The starting design is a helical minibinder of 86 residues that lays its first two helices across a loop-rich surface of its target, a yeast cell wall synthesis Kre9/Knh1-like N-terminal domain-containing protein from Agaricales.

Target sequence: MFLKSLTALALASFSAARIILQVPTNPVVGAETDINWSSDSASDPQSFTLFLLDANNLPFGLSANFGEVETSTGGTTVTIPSTVHEGQYVLRAVNSTSVDFVFATSPQFDITT

Starting design: NEKKKEEYKKLLRDNLILIKQLFSREGVSKEYIREAVESFKKVAKEFQEEFGKEALRELIREFKEEFKGDPKEIHEVLEEVLKEFQ

This is the structural model for those sequences.
Amino acid sequence: MFLKSLTALALASFSAARIILQVPTNPVVGAETDINWSSDSASDPQSFTLFLLDANNLPFGLSANFGEVETSTGGTTVTIPSTVHEGQYVLRAVNSTSVDFVFATSPQFDITT
Amino acid sequence: NEKKKEEYKKLLRDNLILIKQLFSREGVSKEYIREAVESFKKVAKEFQEEFGKEALRELIREFKEEFKGDPKEIHEVLEEVLKEFQ
Repeated sequence: MFLKSLTALALASFSAARIILQVPTNPVVGAETDINWSSDSASDPQSFTLFLLDANNLPFGLSANFGEVETSTGGTTVTIPSTVHEGQYVLRAVNSTSVDFVFATSPQFDITT
Repeated sequence: NEKKKEEYKKLLRDNLILIKQLFSREGVSKEYIREAVESFKKVAKEFQEEFGKEALRELIREFKEEFKGDPKEIHEVLEEVLKEFQ
């Protein structure tokens, strides 16, 4: 009985992506910024869309859409657009056609000017 | 400047596309959608403060044409911005 329940719960958990978004190093408005992630699960999507969100306006507060990236590359270089204000942010990896489906959220970090 | 204006236009369009996806999905809470709409309005207010009321009206008219076949809720958001920021 419990083994069947644990198996069902494990299957639900196993279907979750294991993308881990890293905090960018010293992100500055208007500057090129490297964004990196790890992906080590067969359940990970082959691509995802990368959002920058205002940490004080979650679950949304879209501050930048960096576009779709391939999971296997492990990173991308973006420019922080000038519409972004100094403040606190997270990165989010979302399903490109169902943007409310979240694969990962980074730790919170500061962006400066 | 013109670069910043284009970056704002992109951000506003990206927010509208996000809202459109939310209205098209079953099971998304109305509160979540409302908060996404409020985020769009916040950016629209920033655009107006930077570039003026006429620039915002012109941009909203462009969006109404671009999203012409989309759900009426998108057009309601655009109309709210026009009324609110007169």

The binder's first helix runs from target Ser82 and Thr83, past a short strand, to target Val99 and Asp100. Its second helix meets target Pro59, Phe60 and His85. All structures and effects described here are computed predictions, not measurements. Each step edits the best design so far, and residues belong to the binder unless marked as the target's.

Q: What do K4L and L22R, at opposite ends of the first helix, do to the starting design?

A: Predicted binding is improved, and both edits are kept. Leu22 merely rests against target Asp100, whereas Arg22 answers its negative charge with a salt bridge, and Tyr32 gains a hydrogen bond to the same aspartate. Leu4 touches target Ser82 as the lysine does, though Glu7 loses a hydrogen bond there. The charge pairing is a plausible explanation, but this step does not separate the edits.

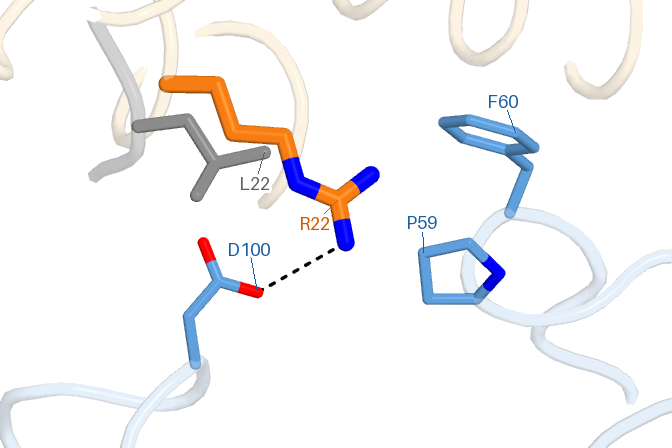
L22R, with the old side chain in gray, the new one in orange, and target Pro59, Phe60 and Asp100 in blue. The close-ups each come from a single predicted structure, whose polar contacts are dashed; a bond that most other predictions lack is treated as absent in the text.

Q: What happens when E35R reverses a charge on the second helix?

A: The result is a better predicted binder, so Arg35 carries forward. Both side chains lie against target Phe60, but arginine is longer and can donate a hydrogen bond to target Asn57. Ala36 also comes into contact with the phenylalanine, suggesting a closer fit around this loop.

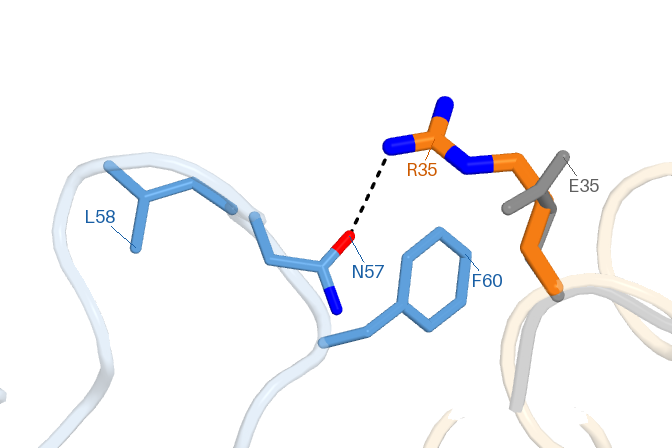
E35R beside target Asn57, Leu58 and Phe60.

Q: How does Q21K, late in the first helix, fare?

A: Predicted binding is essentially unchanged, and the edit is dropped. Gln21 only grazes target Val99. Lysine makes fuller contact and hydrogen bonds to the backbone of target Ser96, but the cost of restraining a flexible, charged side chain may cancel the gain.

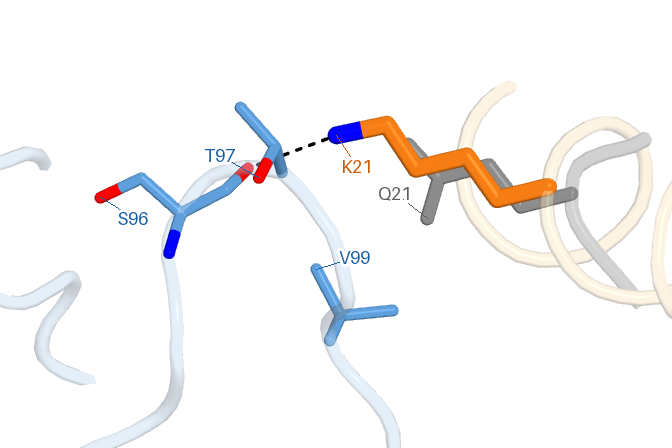
Q21K near target Ser96, Thr97 and Val99.

Q: What about Q21M at the same position?

A: Predicted binding is stronger, and Met21 joins the best design so far. In place of glutamine's glancing contact, methionine settles against target Thr97 and Val99. Their methyl groups probably suit a nonpolar chain better than either glutamine or lysine. Elsewhere, Leu11 meets target Leu62, and Arg35 bonds to the backbone of target Leu58.

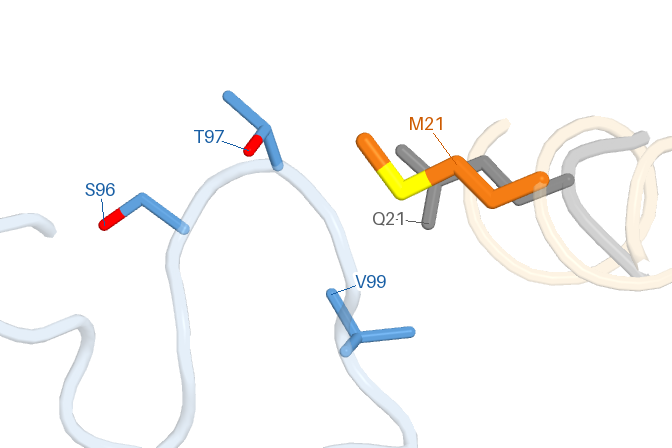
Q21M near target Ser96, Thr97 and Val99.

Q: What follows from Y8L on the first helix together with R35D on the second?

A: Predicted binding is greatly reduced, and neither edit stays. Leu8 retains the contact with target Thr83. The short Asp35, however, loses arginine's hydrogen bonds to target Asn57 and Leu58 and hardly reaches target Phe60. Leu4 and Glu7 also let go of the target's Pro81 and Ser82 region, while the middle of the first helix gains contacts. The binder may be shifting, and either edit could be responsible.

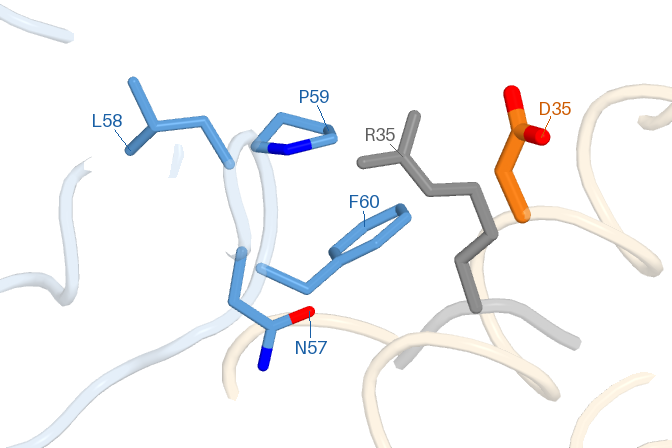
R35D beside target Asn57, Leu58, Pro59 and Phe60.

Q: How does the design respond to Y32Q and E46Q, both on the second helix?

A: It becomes a much poorer predicted binder, and the pair is discarded. Tyr32 spreads across target Pro59, Phe60 and Asp100 and hydrogen bonds to the aspartate, whereas Gln32 only brushes the phenylalanine. Gln46 gives up glutamate's hydrogen bond to target His85. Contacts with target Pro81 and Ser82 disappear too. Removing the ring, the charge or both could explain the decline.

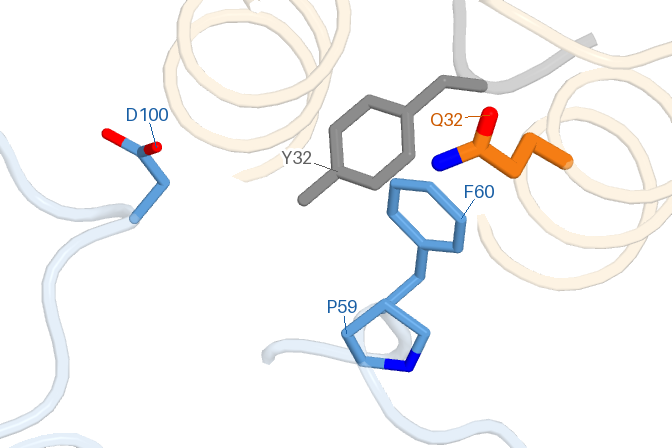
Y32Q facing target Pro59, Phe60 and Asp100.

Q: What is the effect of L18I, in the first helix?

A: Predicted affinity stays about level, so Leu18 remains. Both isomers touch target Phe51, Leu62 and Val99, and this hydrophobic patch appears to accept either branching pattern.

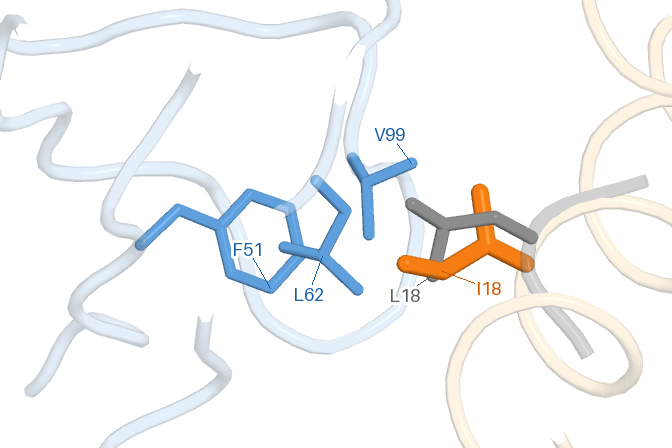
L18I among target Phe51, Leu62 and Val99.

Q: And if L18H is combined with S39V on the second helix?

A: Predicted binding is far weaker, and both are set aside. His18 keeps target Leu62 and Val99 within reach but loses target Phe51. Val39 touches target Gly61 but lacks the hydroxyl with which serine bonds to that backbone and to target Asn57. Arg22 and Tyr32 also lose hydrogen bonds. A polar ring in a hydrophobic patch may be costly, though its effect cannot be separated from losing the serine.

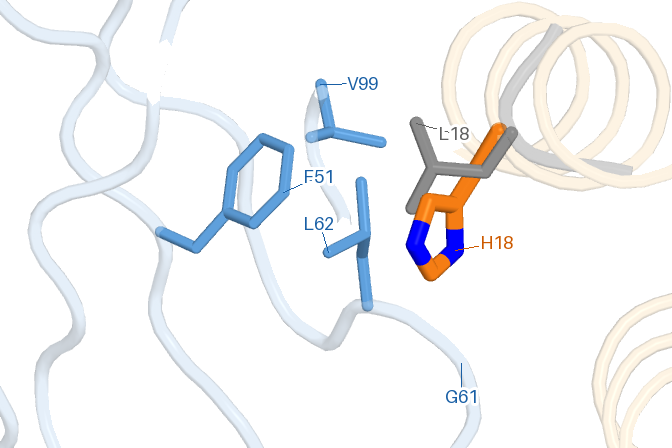
L18H among target Phe51, Gly61, Leu62 and Val99.

Q: What comes of shortening a side chain on each interface helix with L4S and E46D?

A: There is little change in predicted binding, and the edits are not adopted. Ser4 replaces leucine's contact with target Ser82 by a hydrogen bond. Asp46 fits less closely against target His85 than glutamate but preserves the hydrogen bond, suggesting that either acid can serve here.

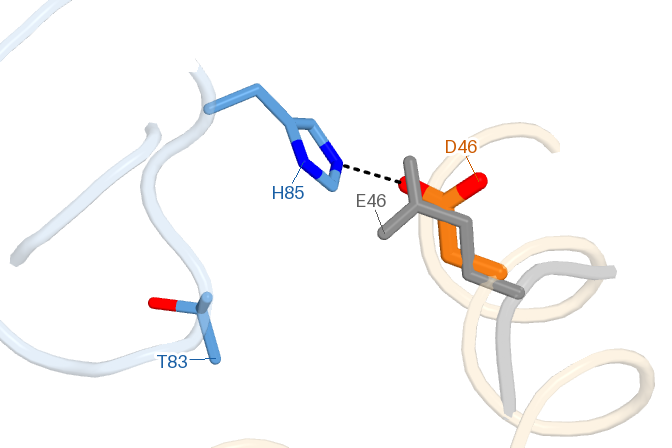
E46D next to target Thr83 and His85.

Q: How do N15Y and E46Y, which put a tyrosine on each of those helices, turn out?

A: They are expected to reduce affinity sharply and are left behind. Tyr15 keeps asparagine's contact with target Leu62 and adds hydrogen bonds to the backbone of target Phe60 and Leu62. Tyr46 still touches target His85 but no longer bonds to it. Meanwhile, Arg22 and Arg35 lose hydrogen bonds to target Pro59 and Asn57, respectively. Either bulky ring might disturb more than the new bonds repay.

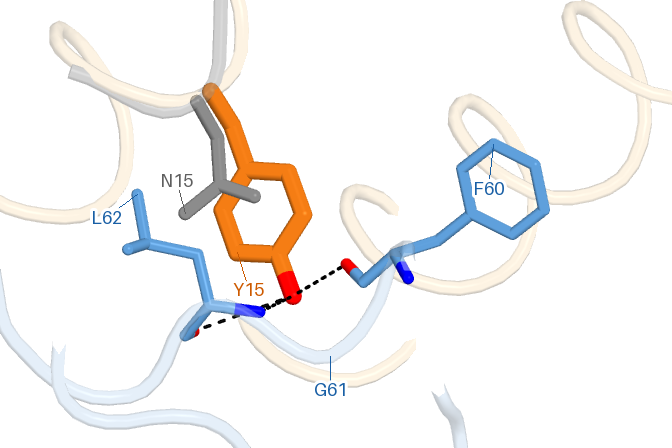
N15Y alongside target Phe60, Gly61 and Leu62.

Q: What does pairing Y8G with R35Y do?

A: This variant is a far poorer predicted binder, so Tyr8 and Arg35 stay. Glycine removes the contact with target Thr83 and generally destabilizes helices. Tyr35 lies against target Leu58 and Phe60 and retains the backbone hydrogen bond, but lacks arginine's bond to target Asn57. The first helix again loses its hold on target Pro81 and Ser82. Neither edit can be blamed alone.

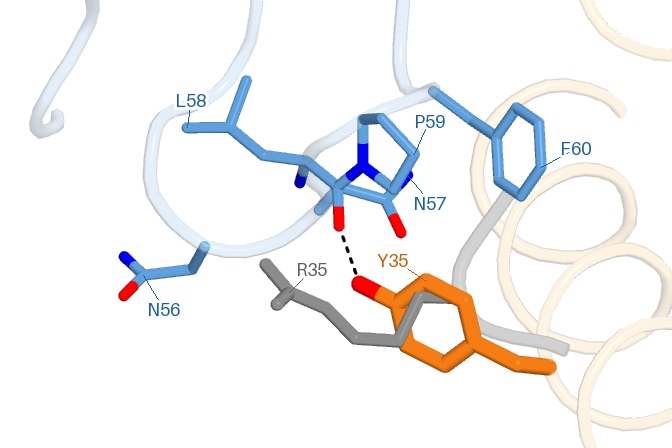
R35Y near target Asn57, Leu58 and Phe60, with the old binder laid onto the new pose.

Q: What happens with A36T and S39H, a turn apart on the second helix?

A: The pair is expected to enhance affinity and is carried forward. His39 trades serine's hydrogen bonds for broad contact with target Phe60, Gly61 and Leu62, plus a bond to that leucine's backbone, which Asn15 now bonds to as well. Thr36 engages target Phe60 less than alanine does, and some first-helix contacts lapse, including Leu18 with target Phe51. A ring that both covers the loop and bonds to it may explain the gain, although neither edit is tested alone.

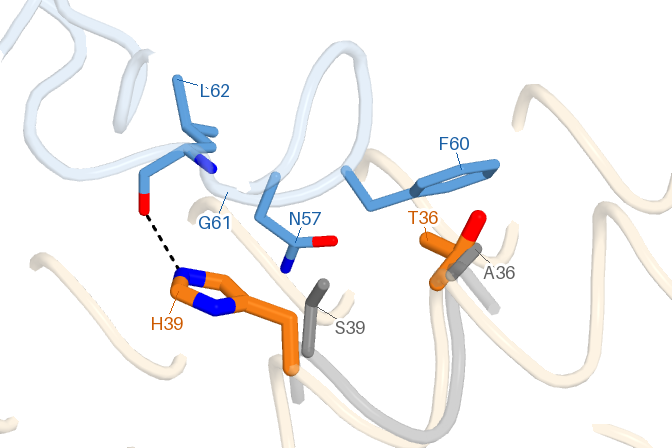
S39H and A36T with target Asn57, Phe60, Gly61 and Leu62.

Q: How does D14S, midway along the first helix, affect the design?

A: Predicted binding is about the same, and Asp14 is retained. Serine turns a simple contact with target Asn65 into a hydrogen bond, but Lys10 loses its bond to that residue's backbone. The changes may offset each other.

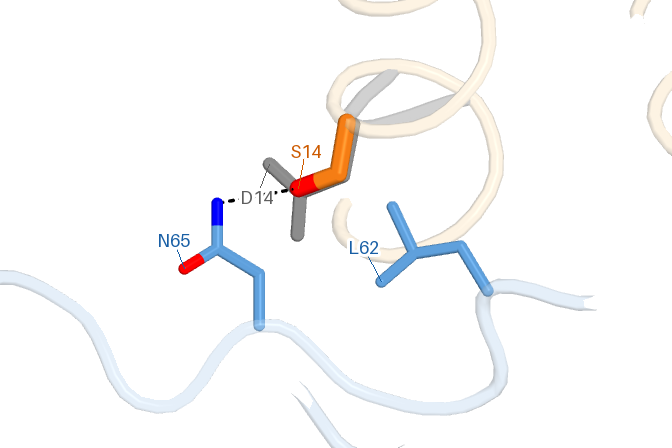
D14S beside target Leu62 and Asn65.

Q: What does L4Y do near the binder's amino terminus?

A: It leaves predicted affinity much as it is and is not kept. The larger ring touches target Thr83 as well as target Ser82. This position at the edge of the interface seems tolerant of different side chains.

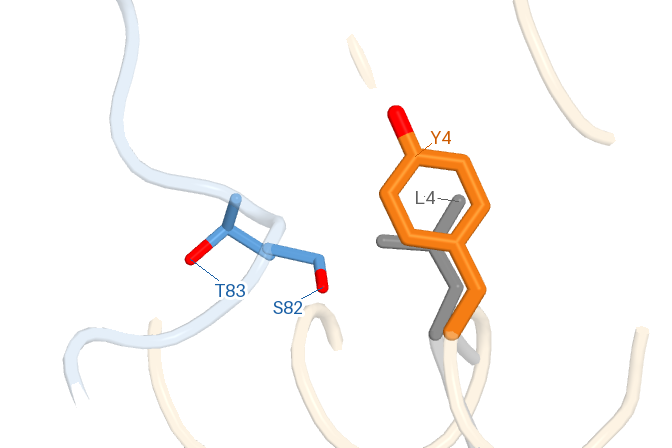
L4Y next to target Ser82 and Thr83.

Q: What if L18K places a charge on the first helix?

A: Predicted binding is much weaker, so leucine stays. Lys18 still touches target Leu62 and adds a hydrogen bond to the backbone of target Pro59, but Met21 loses target Thr97 and Tyr32 loses target Asp100. Together with the isoleucine and histidine steps, this suggests a nonpolar site where the new bond cannot repay stripping water from a charge.

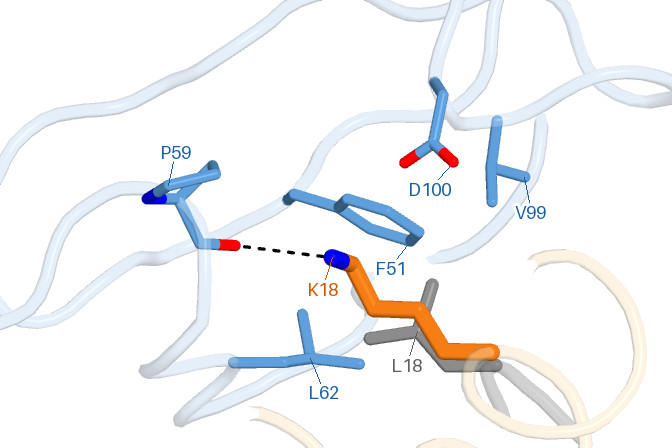
L18K among target Phe51, Pro59, Leu62, Val99 and Asp100.

Q: How does R22I, toward the end of the first helix, compare?

A: It makes a much poorer predicted binder and is rejected. Arg22 forms a salt bridge with target Asp100 and a hydrogen bond to the backbone of target Pro59, while isoleucine makes no lasting contact. Tyr32 also loses its hold on the aspartate, so arginine may help organize its neighbors.

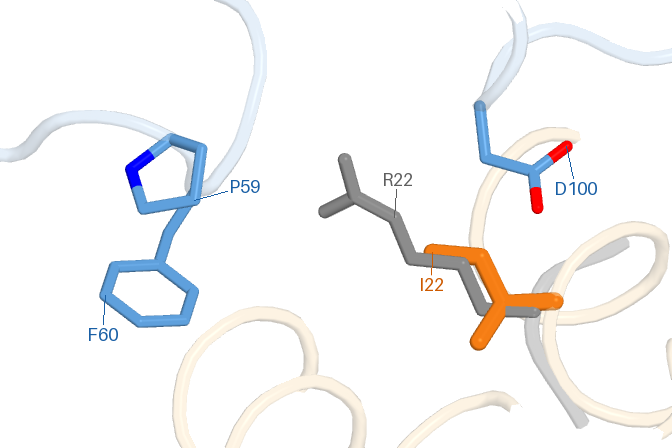
R22I facing target Pro59, Phe60 and Asp100.

Q: And R22T, which puts a small polar residue there?

A: Predicted binding is again greatly reduced, and Arg22 remains. Threonine finds no stable partner, Tyr32 parts from target Asp100, and His39 loses target Phe60. Polarity alone appears unable to replace arginine's reach and positive charge.

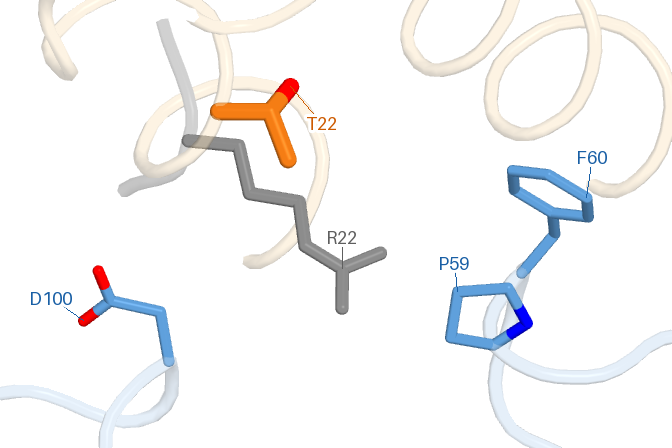
R22T facing target Pro59, Phe60 and Asp100.

Q: What results from E7D on the first helix with F63L on the third?

A: Predicted binding is effectively unchanged, and neither is adopted. The shorter Asp7 gives up contact with target Pro81, keeps the bond to the backbone of target Ser82 and adds one to its side chain, perhaps an even trade. Binder position 63 has no lasting target contact with either residue.

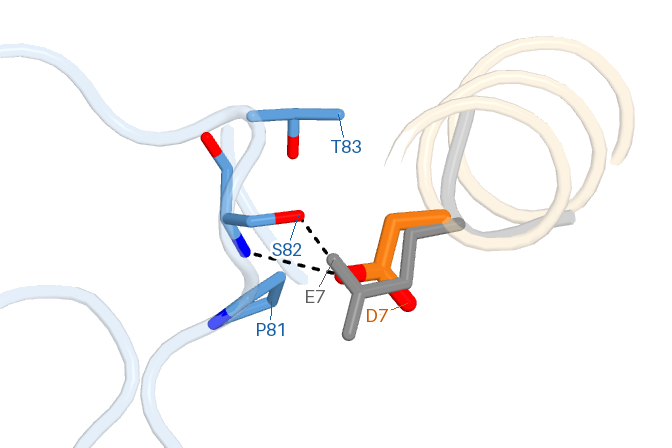
E7D beside target Pro81, Ser82 and Thr83.

The best design overall carries K4L, Q21M, L22R, E35R, A36T and S39H. It is a far better predicted binder than the start, and its interface is modelled with confidence.

Final design: NEKLKEEYKKLLRDNLILIKMRFSREGVSKEYIRRTVEHFKKVAKEFQEEFGKEALRELIREFKEEFKGDPKEIHEVLEEVLKEFQ

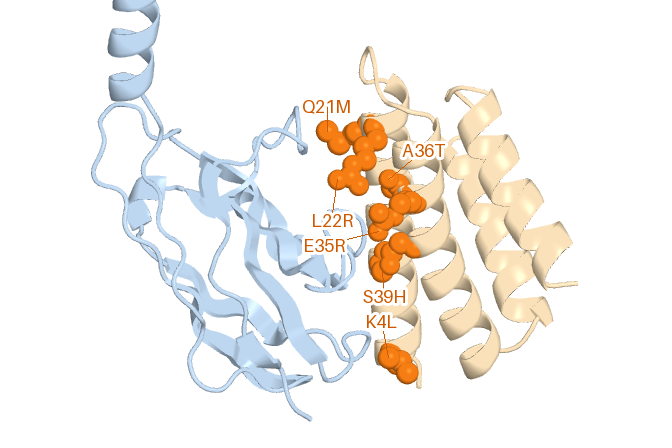
The final complex, with the target in pale blue, the binder in pale orange and the side chains that differ from the start as orange spheres.

The predictions favor a binder that grips the target loop from Asn57 to Leu62 together with target Asp100. Arginine at position 22 supplies the length and charge to pair with that aspartate, and arginine at 35 lies along target Phe60 while bonding to target Asn57. Nonpolar side chains suit position 18, as leucine or isoleucine, and position 21, as methionine against target Thr97 and Val99.

With less certainty, because the evidence comes from paired edits, the predictions also favor tyrosine at 8 and 32, asparagine at 15, histidine at 39 alongside threonine at 36, and an acid at 46 facing target His85. Positions 4, 7 and 14 tolerate the replacements tried. The models argue against shorter, uncharged residues at 22, a positive charge at 18, and edits that loosen the first helix from target Pro81 and Ser82. An added hydrogen bond is no assurance of stronger predicted binding, particularly when the contacts around target Asp100 give way.